User: What is the starting design, and how does it sit on its target?

Model: It is a nanobody against a reductase C-terminal domain-containing protein from Alphaproteobacteria.

Target: MQSSYKPYPWFWSDQFDVKLQIAGLNNGYDQTLVRKGAREGGQSVWYFKKGTLIAVDAMNDATSYLIASRLIRNKVSPSAEIVVDSNYNLKSLLN

Starting nanobody: QVQLQESGGGLVQAGGSLRLSCAASGRTFSIRIMGWFRKAPGKEREFVAAIILPFDKTYYADSVKGRFAFSRDNAKNTVYLQMNSLKPEDTAVYYCVAAFSAKYSLRYPSAFDYWGQGTQVTVSS

Numbering is sequential along each chain, with no antibody scheme. Every structure and effect on binding here is computed, not measured.

The nanobody covers several target strands and neighbouring loops. In CDR1, Arg32 forms a salt bridge with target Asp57 and lies against target Leu20 and Ile22. In CDR2, Phe55 rests on target Gln43, Ser44, Val45, Asp57 and Met59, while Tyr59 covers target Phe16 and Val18. In CDR3, Ala102 and Leu106 make backbone hydrogen bonds to target Leu20 and Phe16, respectively. This design is our first reference, and a mutant replaces the reference only by improving on it.

User: What does Ala102→Tyr + Leu106→Pro do?

Model: The pair is predicted to be tolerated, with no real gain, so the reference stays. Both backbone hydrogen bonds disappear and the pose shifts. Tyr102 lies against target Leu20 and Ile22, and Pro106, which has no amide hydrogen to donate, against target Phe16. New hydrophobic packing may offset the lost bonds.

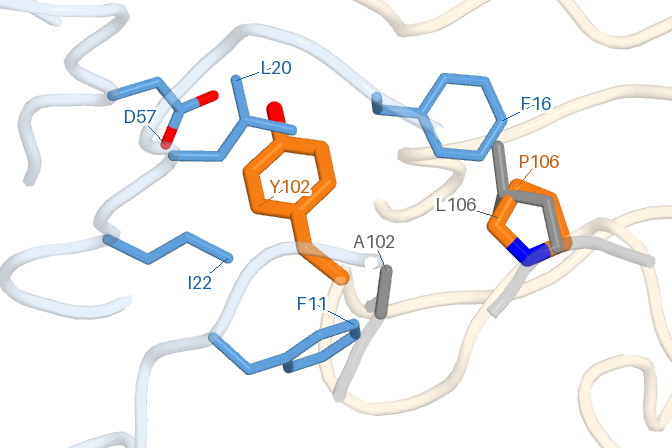
Ala102→Tyr + Leu106→Pro near target Phe16, Leu20 and Ile22, with the old binder laid onto the new pose; old side chains are gray, new ones orange and target residues blue. In every panel, a dashed line is a polar contact in that particular model; only those that persist from model to model count as bonds in the text.

User: And Tyr59→Arg + Ala102→Asp?

Model: Predicted affinity decreases. Arg59 keeps target Phe16 and hydrogen-bonds to the target's Gln15 backbone, but gives up Val18. Asp102 loses both its contact with target Val18 and its bond to Leu20. Charged groups probably suit this greasy patch poorly.

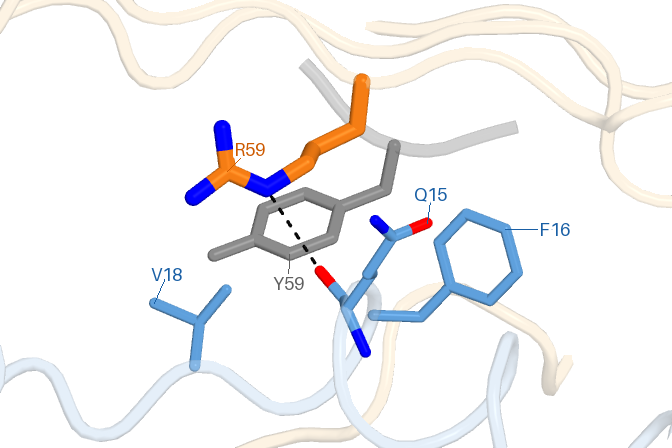
Tyr59→Arg with target Gln15, Phe16 and Val18.

User: What about Phe55→Ile + Tyr59→Arg?

Model: Computed binding goes down sharply, and no reliable pose emerges. Both aromatic rings of CDR2 are gone. Isoleucine is hydrophobic, but may not reproduce the broad, flat contact of Phe55.

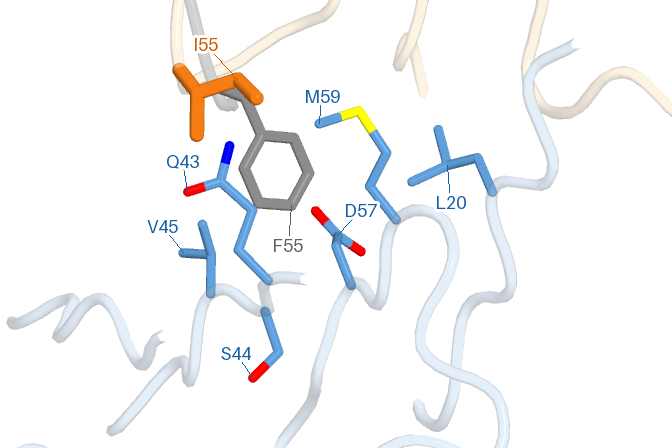
Phe55→Ile laid onto the reference pose, near target Gln43, Val45 and Met59.

User: How does Tyr59→Thr + Phe100→Leu fare?

Model: It is predicted to bind worse. The short Thr59 touches target Phe16 but no longer Val18. The pose shifts, CDR3 also loses target Val18, and Ala102's bond to target Leu20 breaks. Position 100 only grazes the target either way, so the lost tyrosine is the likelier cause.

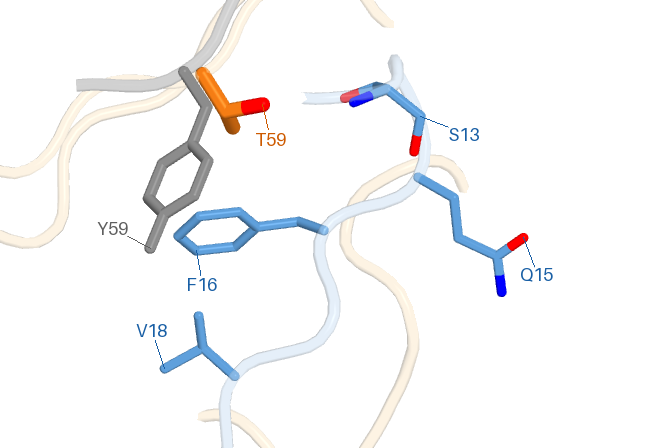
Tyr59→Thr with target Gln15, Phe16 and Val18.

User: Phe55→Asn + Leu106→Ile?

Model: This is predicted to be very damaging. The complex is too uncertain to read contacts from. A small polar amide replaces the ring over target Val45 and Met59, and a β-branched residue enters the backbone pairing with target Phe16; either could matter.

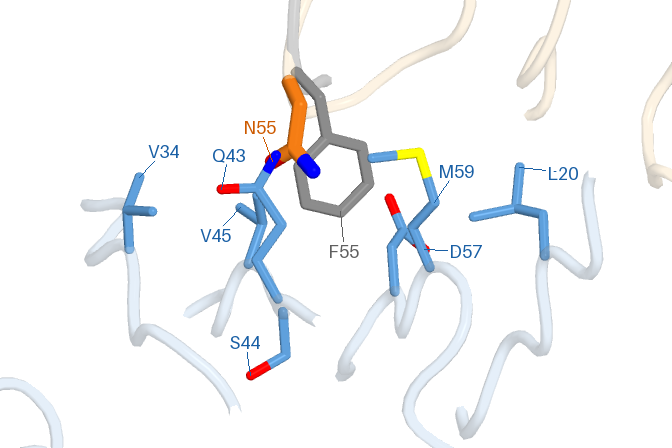
Phe55→Asn laid onto the reference pose, near target Gln43, Val45 and Met59.

User: What happens with Ile52→Asn + Ser105→Asn?

Model: The combination is expected to hurt. Asn105, more engaged than the serine, hydrogen-bonds to target Asp14 and touches Phe16, and binder Arg107 gains a salt bridge to that aspartate. But Asn52 only brushes target Met59, where isoleucine fitted against it. The polar gains apparently cannot repay that hydrophobic loss.

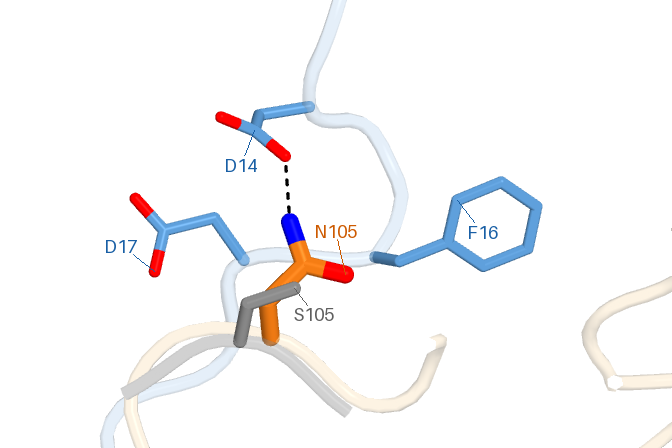
Ser105→Asn with target Asp14, Phe16 and Asp17.

User: And Lys103→Asp + Tyr104→Arg, in CDR3?

Model: Predicted affinity increases, and this mutant becomes the reference. The contacts don't explain it: before and after, both positions merely skim the target around Val18. Better charge matching with target Lys19 and Asp17 is one possibility.

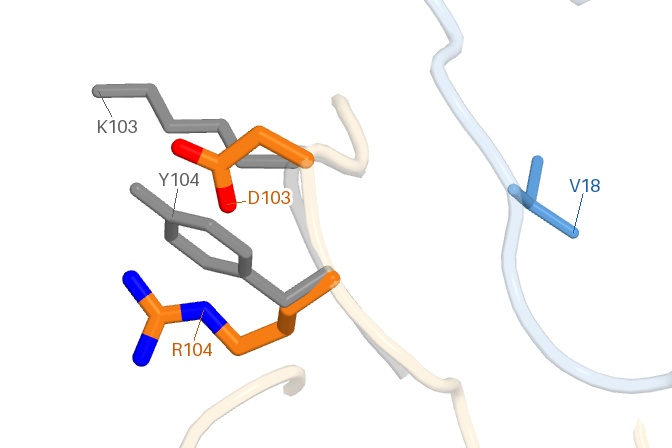
Lys103→Asp + Tyr104→Arg beside target Val18.

User: What does Pro54→Leu + Ala102→Pro do?

Model: It is predicted to bind far worse, with no dependable pose. Proline at 102 lacks the amide hydrogen and may disrupt pairing with target Leu20. Pro54 has little target contact in the reference, but could be shaping the turn that presents binder Phe55.

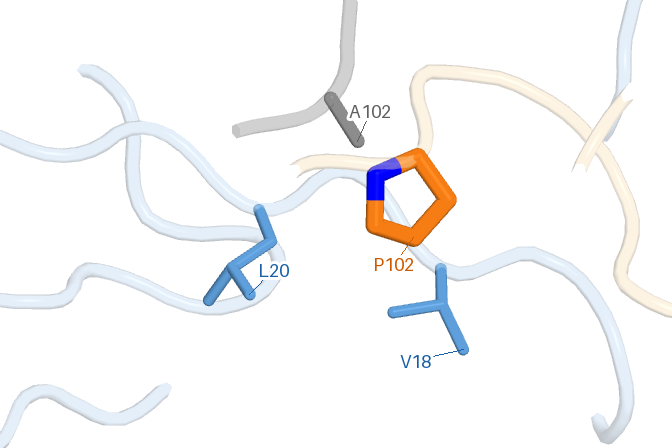
Ala102→Pro with target Val18 and Leu20.

User: How about Arg32→Ile + Phe55→Tyr?

Model: Computed binding goes down steeply, leaving the nanobody's placement unresolved. Isoleucine cannot form the salt bridge with target Asp57, and tyrosine adds a hydroxyl to a ring in close contact with the target. Their effects can't be separated.

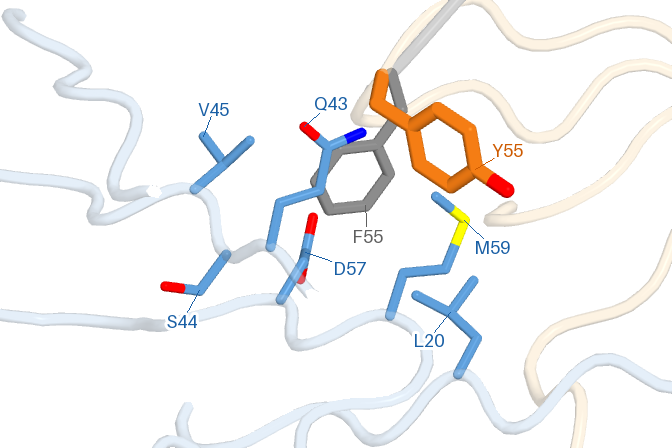
Phe55→Tyr laid onto the reference pose, near target Gln43, Val45 and Met59.

User: And Phe55→Lys + Tyr59→Trp + Arg104→Lys + Arg107→Leu?

Model: These are expected to hurt badly, and no trustworthy pose results. Lysine puts a charge where the ring covered target Val45 and Met59. Positions 59 and 107, both neighbours of target Phe16, change too, so the blame may be shared.

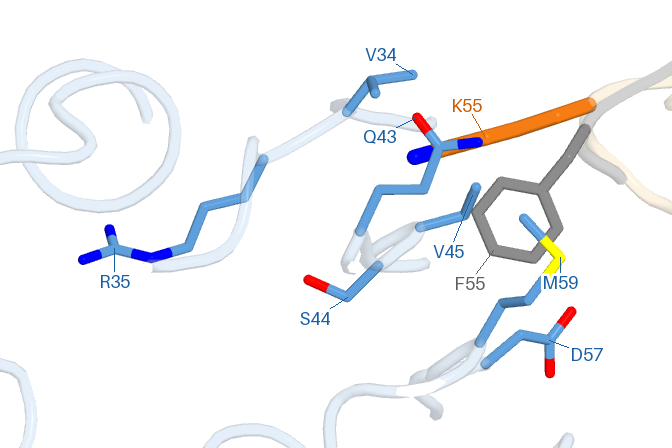
Phe55→Lys laid onto the reference pose, near target Gln43, Val45 and Met59.

User: Phe55→Pro + Ser105→Arg?

Model: Predicted affinity decreases greatly, and the binding mode is uncertain. Proline removes the aromatic surface and constrains the backbone right after binder Pro54. Ser105 only grazed target Phe16 and Asp17, though a long arginine might crowd them.

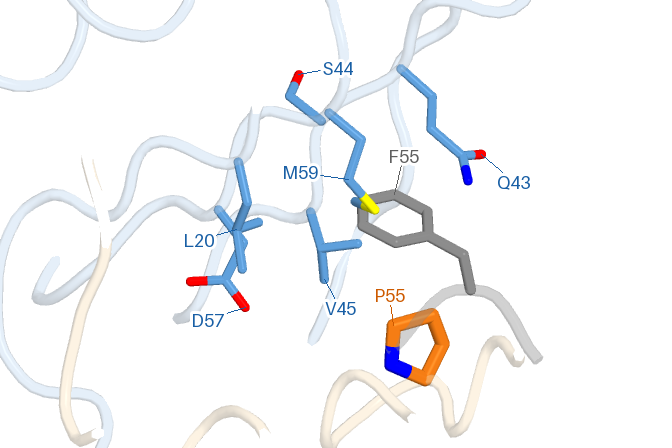
Phe55→Pro with target Gln43, Val45 and Met59.

User: What comes of Phe29→Ser + Leu106→His?

Model: The mutant is predicted to bind much worse. Position 29 trades packing on target Asn27 for a backbone hydrogen bond to Asn26. His106 gives up the bond to target Phe16 and the contact with Val18, moving to Phe11 and Trp12. The pose shifts and binder Ile33 loses target Leu20, suggesting that the original residues help seat the nanobody.

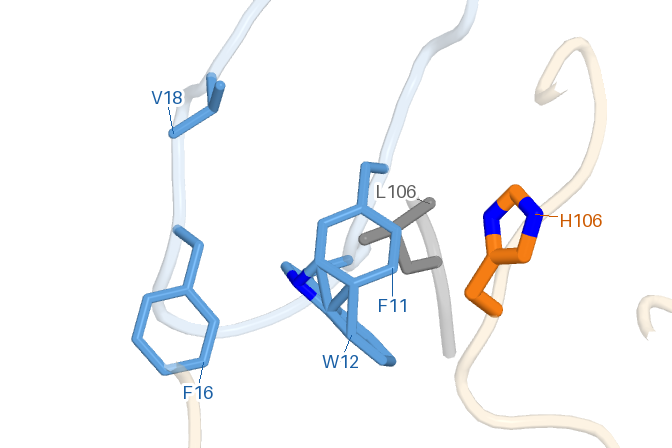
Leu106→His with target Phe11, Trp12, Phe16 and Val18.

User: And Ile52→Val + Tyr59→Ile?

Model: Computed binding goes down. The shorter Val52 hardly reaches target Met59. Ile59 keeps target Gln15 and Phe16, but both it and Ala102 lose Val18, despite a new backbone bond from binder Tyr60 to target Gln15. Reach seems to matter as well as hydrophobicity.

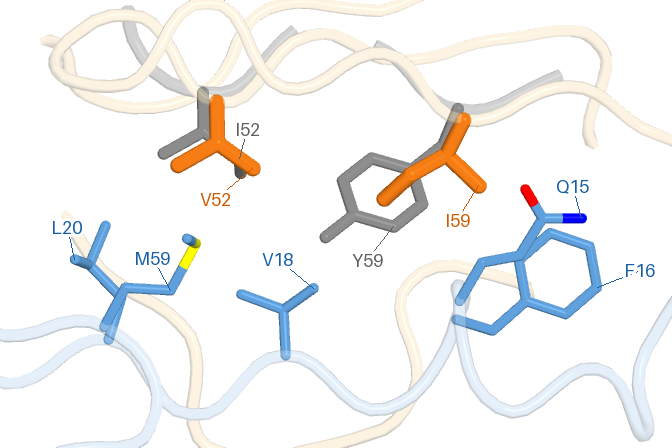
Ile52→Val + Tyr59→Ile with target Phe16, Val18 and Met59.

User: What about Phe55→Ser + Ala102→Ile?

Model: This is predicted to be severely damaging, with no credible pose. Serine is too small to cover the ring's patch on the target, and branched isoleucine may disturb the backbone pairing with target Leu20.

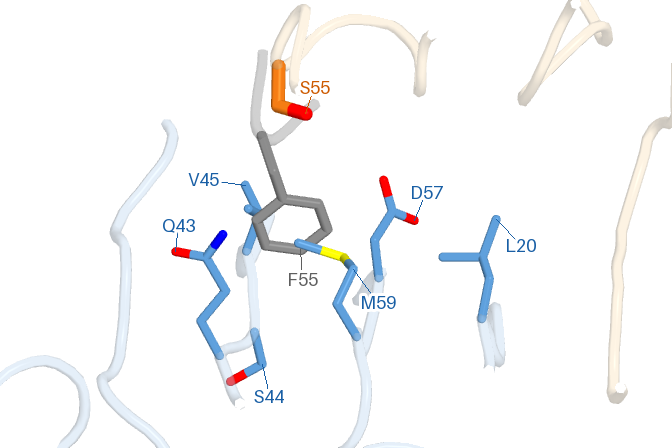
Phe55→Ser with target Gln43, Val45 and Met59.

User: How does Phe29→Leu + Ile52→Arg + Ser101→Trp + Ser105→Asn do?

Model: Predicted affinity decreases drastically, and the complex is poorly defined. Arginine brings charge to the hydrophobic contact with target Met59, while tryptophan adds bulk where serine skimmed target Leu20 and Ile22. No single cause is isolated.

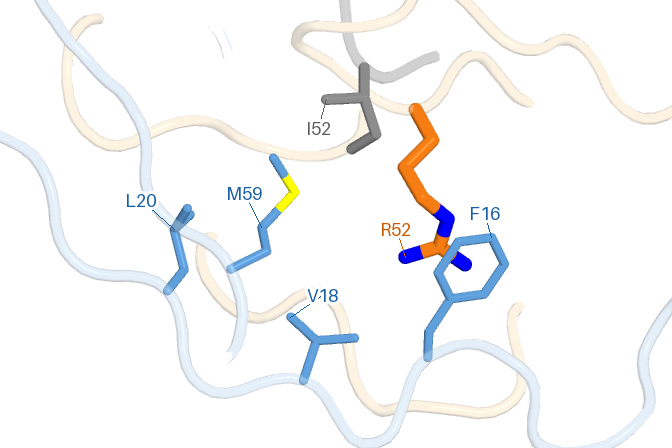
Ile52→Arg with target Val18, Leu20 and Met59.

User: And Phe100→Leu + Arg104→Gly?

Model: The pair is expected to help, and joins Asp103 in the new reference. Arg104 had only glancing contacts, whereas Gly104 forms a backbone hydrogen bond with target Val18, perhaps because glycine's flexibility lets the loop align with the strand. Binder Phe29 also gains a backbone bond to target Asn26. Leu100 remains peripheral, so glycine is the likelier contributor.

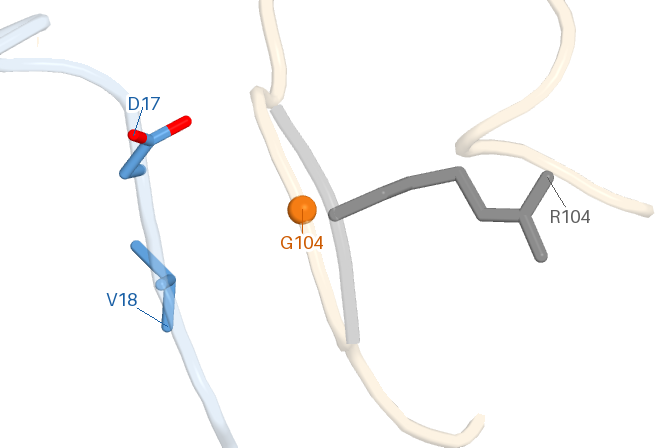
Arg104→Gly with target Asp17 and Val18.

User: What does Arg32→Lys + Met34→Val + Asp56→Gly + Phe112→Tyr do?

Model: The set is predicted to be advantageous, and all four mutations enter the reference. Lys32 preserves the salt bridge with target Asp57 and the packing on Leu20 and Ile22. The other three make no lasting target contact. Binder Pro54 now lies against target Asp57, while Phe29's backbone bond disappears. These small changes leave the gain largely unexplained.

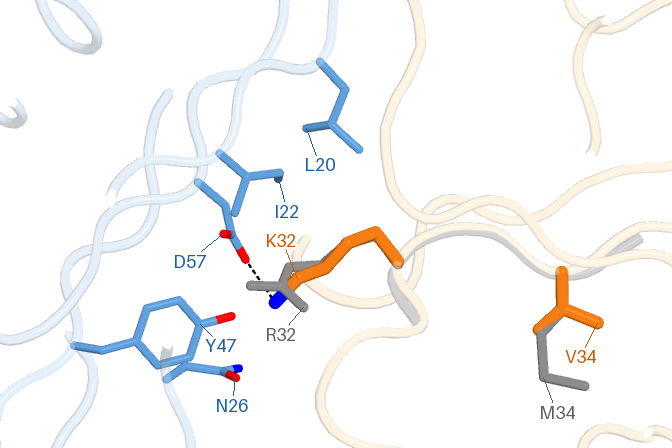
Arg32→Lys + Met34→Val, shown with target Leu20, Ile22 and Asp57.

User: And Ile33→Phe + Ile52→Met + Phe55→Tyr + Tyr108→Phe?

Model: Computed binding goes down by a wide margin. Tyr55 hydrogen-bonds to target Gln43 and touches Val34, but leaves Ser44, Val45, Asp57 and Met59, perhaps drawn away by its hydroxyl. Phe33 moves from target Leu20 to Val18, Met52 keeps only target Met59, and position 108 stays out of contact.

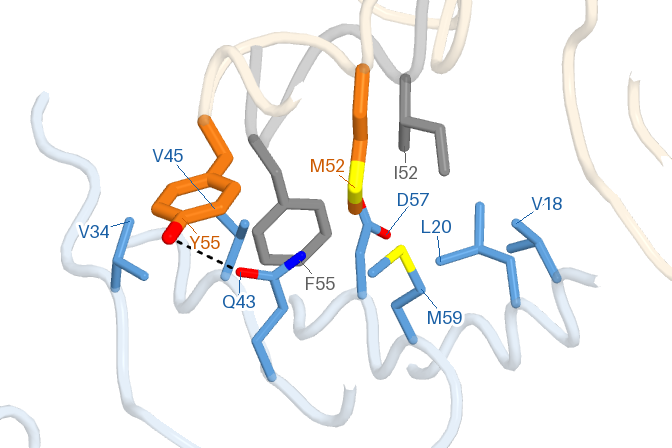
Phe55→Tyr + Ile52→Met with target Val18, Val34, Gln43 and Met59.

User: What about Phe29→Tyr + Ser101→Met + Ala102→Trp + Arg107→Asn?

Model: It is predicted to bind worse. Tyr29, Met101 and Trp102 keep their predecessors' contacts, including the backbone bond to target Leu20. Asn107 still touches target Phe16 but loses the reference's salt bridge with Asp14, the most visible candidate for the decline.

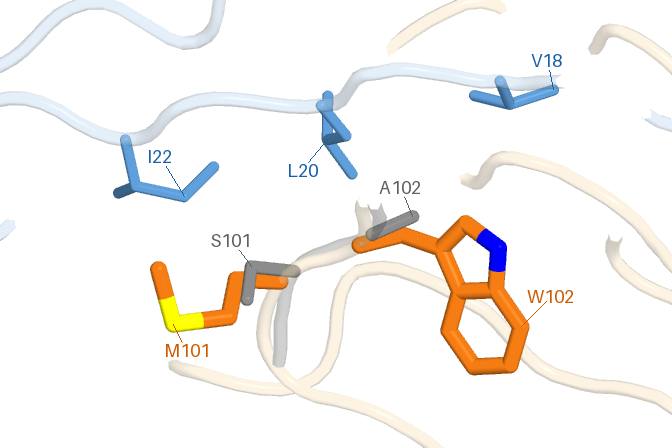
Ala102→Trp + Ser101→Met with target Val18, Leu20 and Ile22.

User: Which design comes out best overall?

Model: The one carrying Arg32→Lys + Met34→Val + Asp56→Gly + Phe100→Leu + Lys103→Asp + Tyr104→Gly + Phe112→Tyr. It is predicted to bind far better than the start, with a confidently modelled interface.

Final nanobody: QVQLQESGGGLVQAGGSLRLSCAASGRTFSIKIVGWFRKAPGKEREFVAAIILPFGKTYYADSVKGRFAFSRDNAKNTVYLQMNSLKPEDTAVYYCVAALSADGSLRYPSAYDYWGQGTQVTVSS

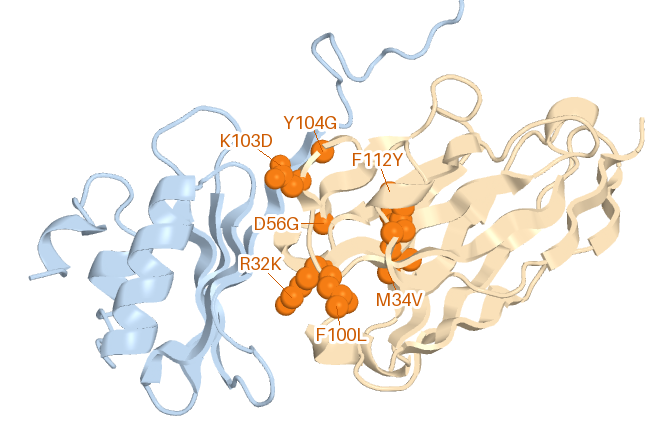
The final complex, with the target pale blue, the binder pale orange and side chains that differ from the start as orange spheres.

User: So what does this target want from a binder?

Model: The predictions favor keeping a hydrophobic core in CDR2: Phe55 over target Val45 and Met59, Ile52 against target Val18 and Met59, and Tyr59 spanning target Phe16 and Val18. Every mutant that replaces Phe55, even with tyrosine, is predicted to bind far worse, though each carries other mutations too.

They also favor a CDR3 that pairs with the target's backbone, through Ala102 to Leu20, a flexible Gly104 to Val18 and Leu106 to Phe16. Around that, charges should be complementary: a positive residue at 32 for target Asp57, Arg107 for target Asp14, and Asp103, which in the final design forms a salt bridge with target Lys19.

They argue against shorter or polar residues at 52 and 59, charge on the hydrophobic patch, and trading core packing for an extra hydrogen bond.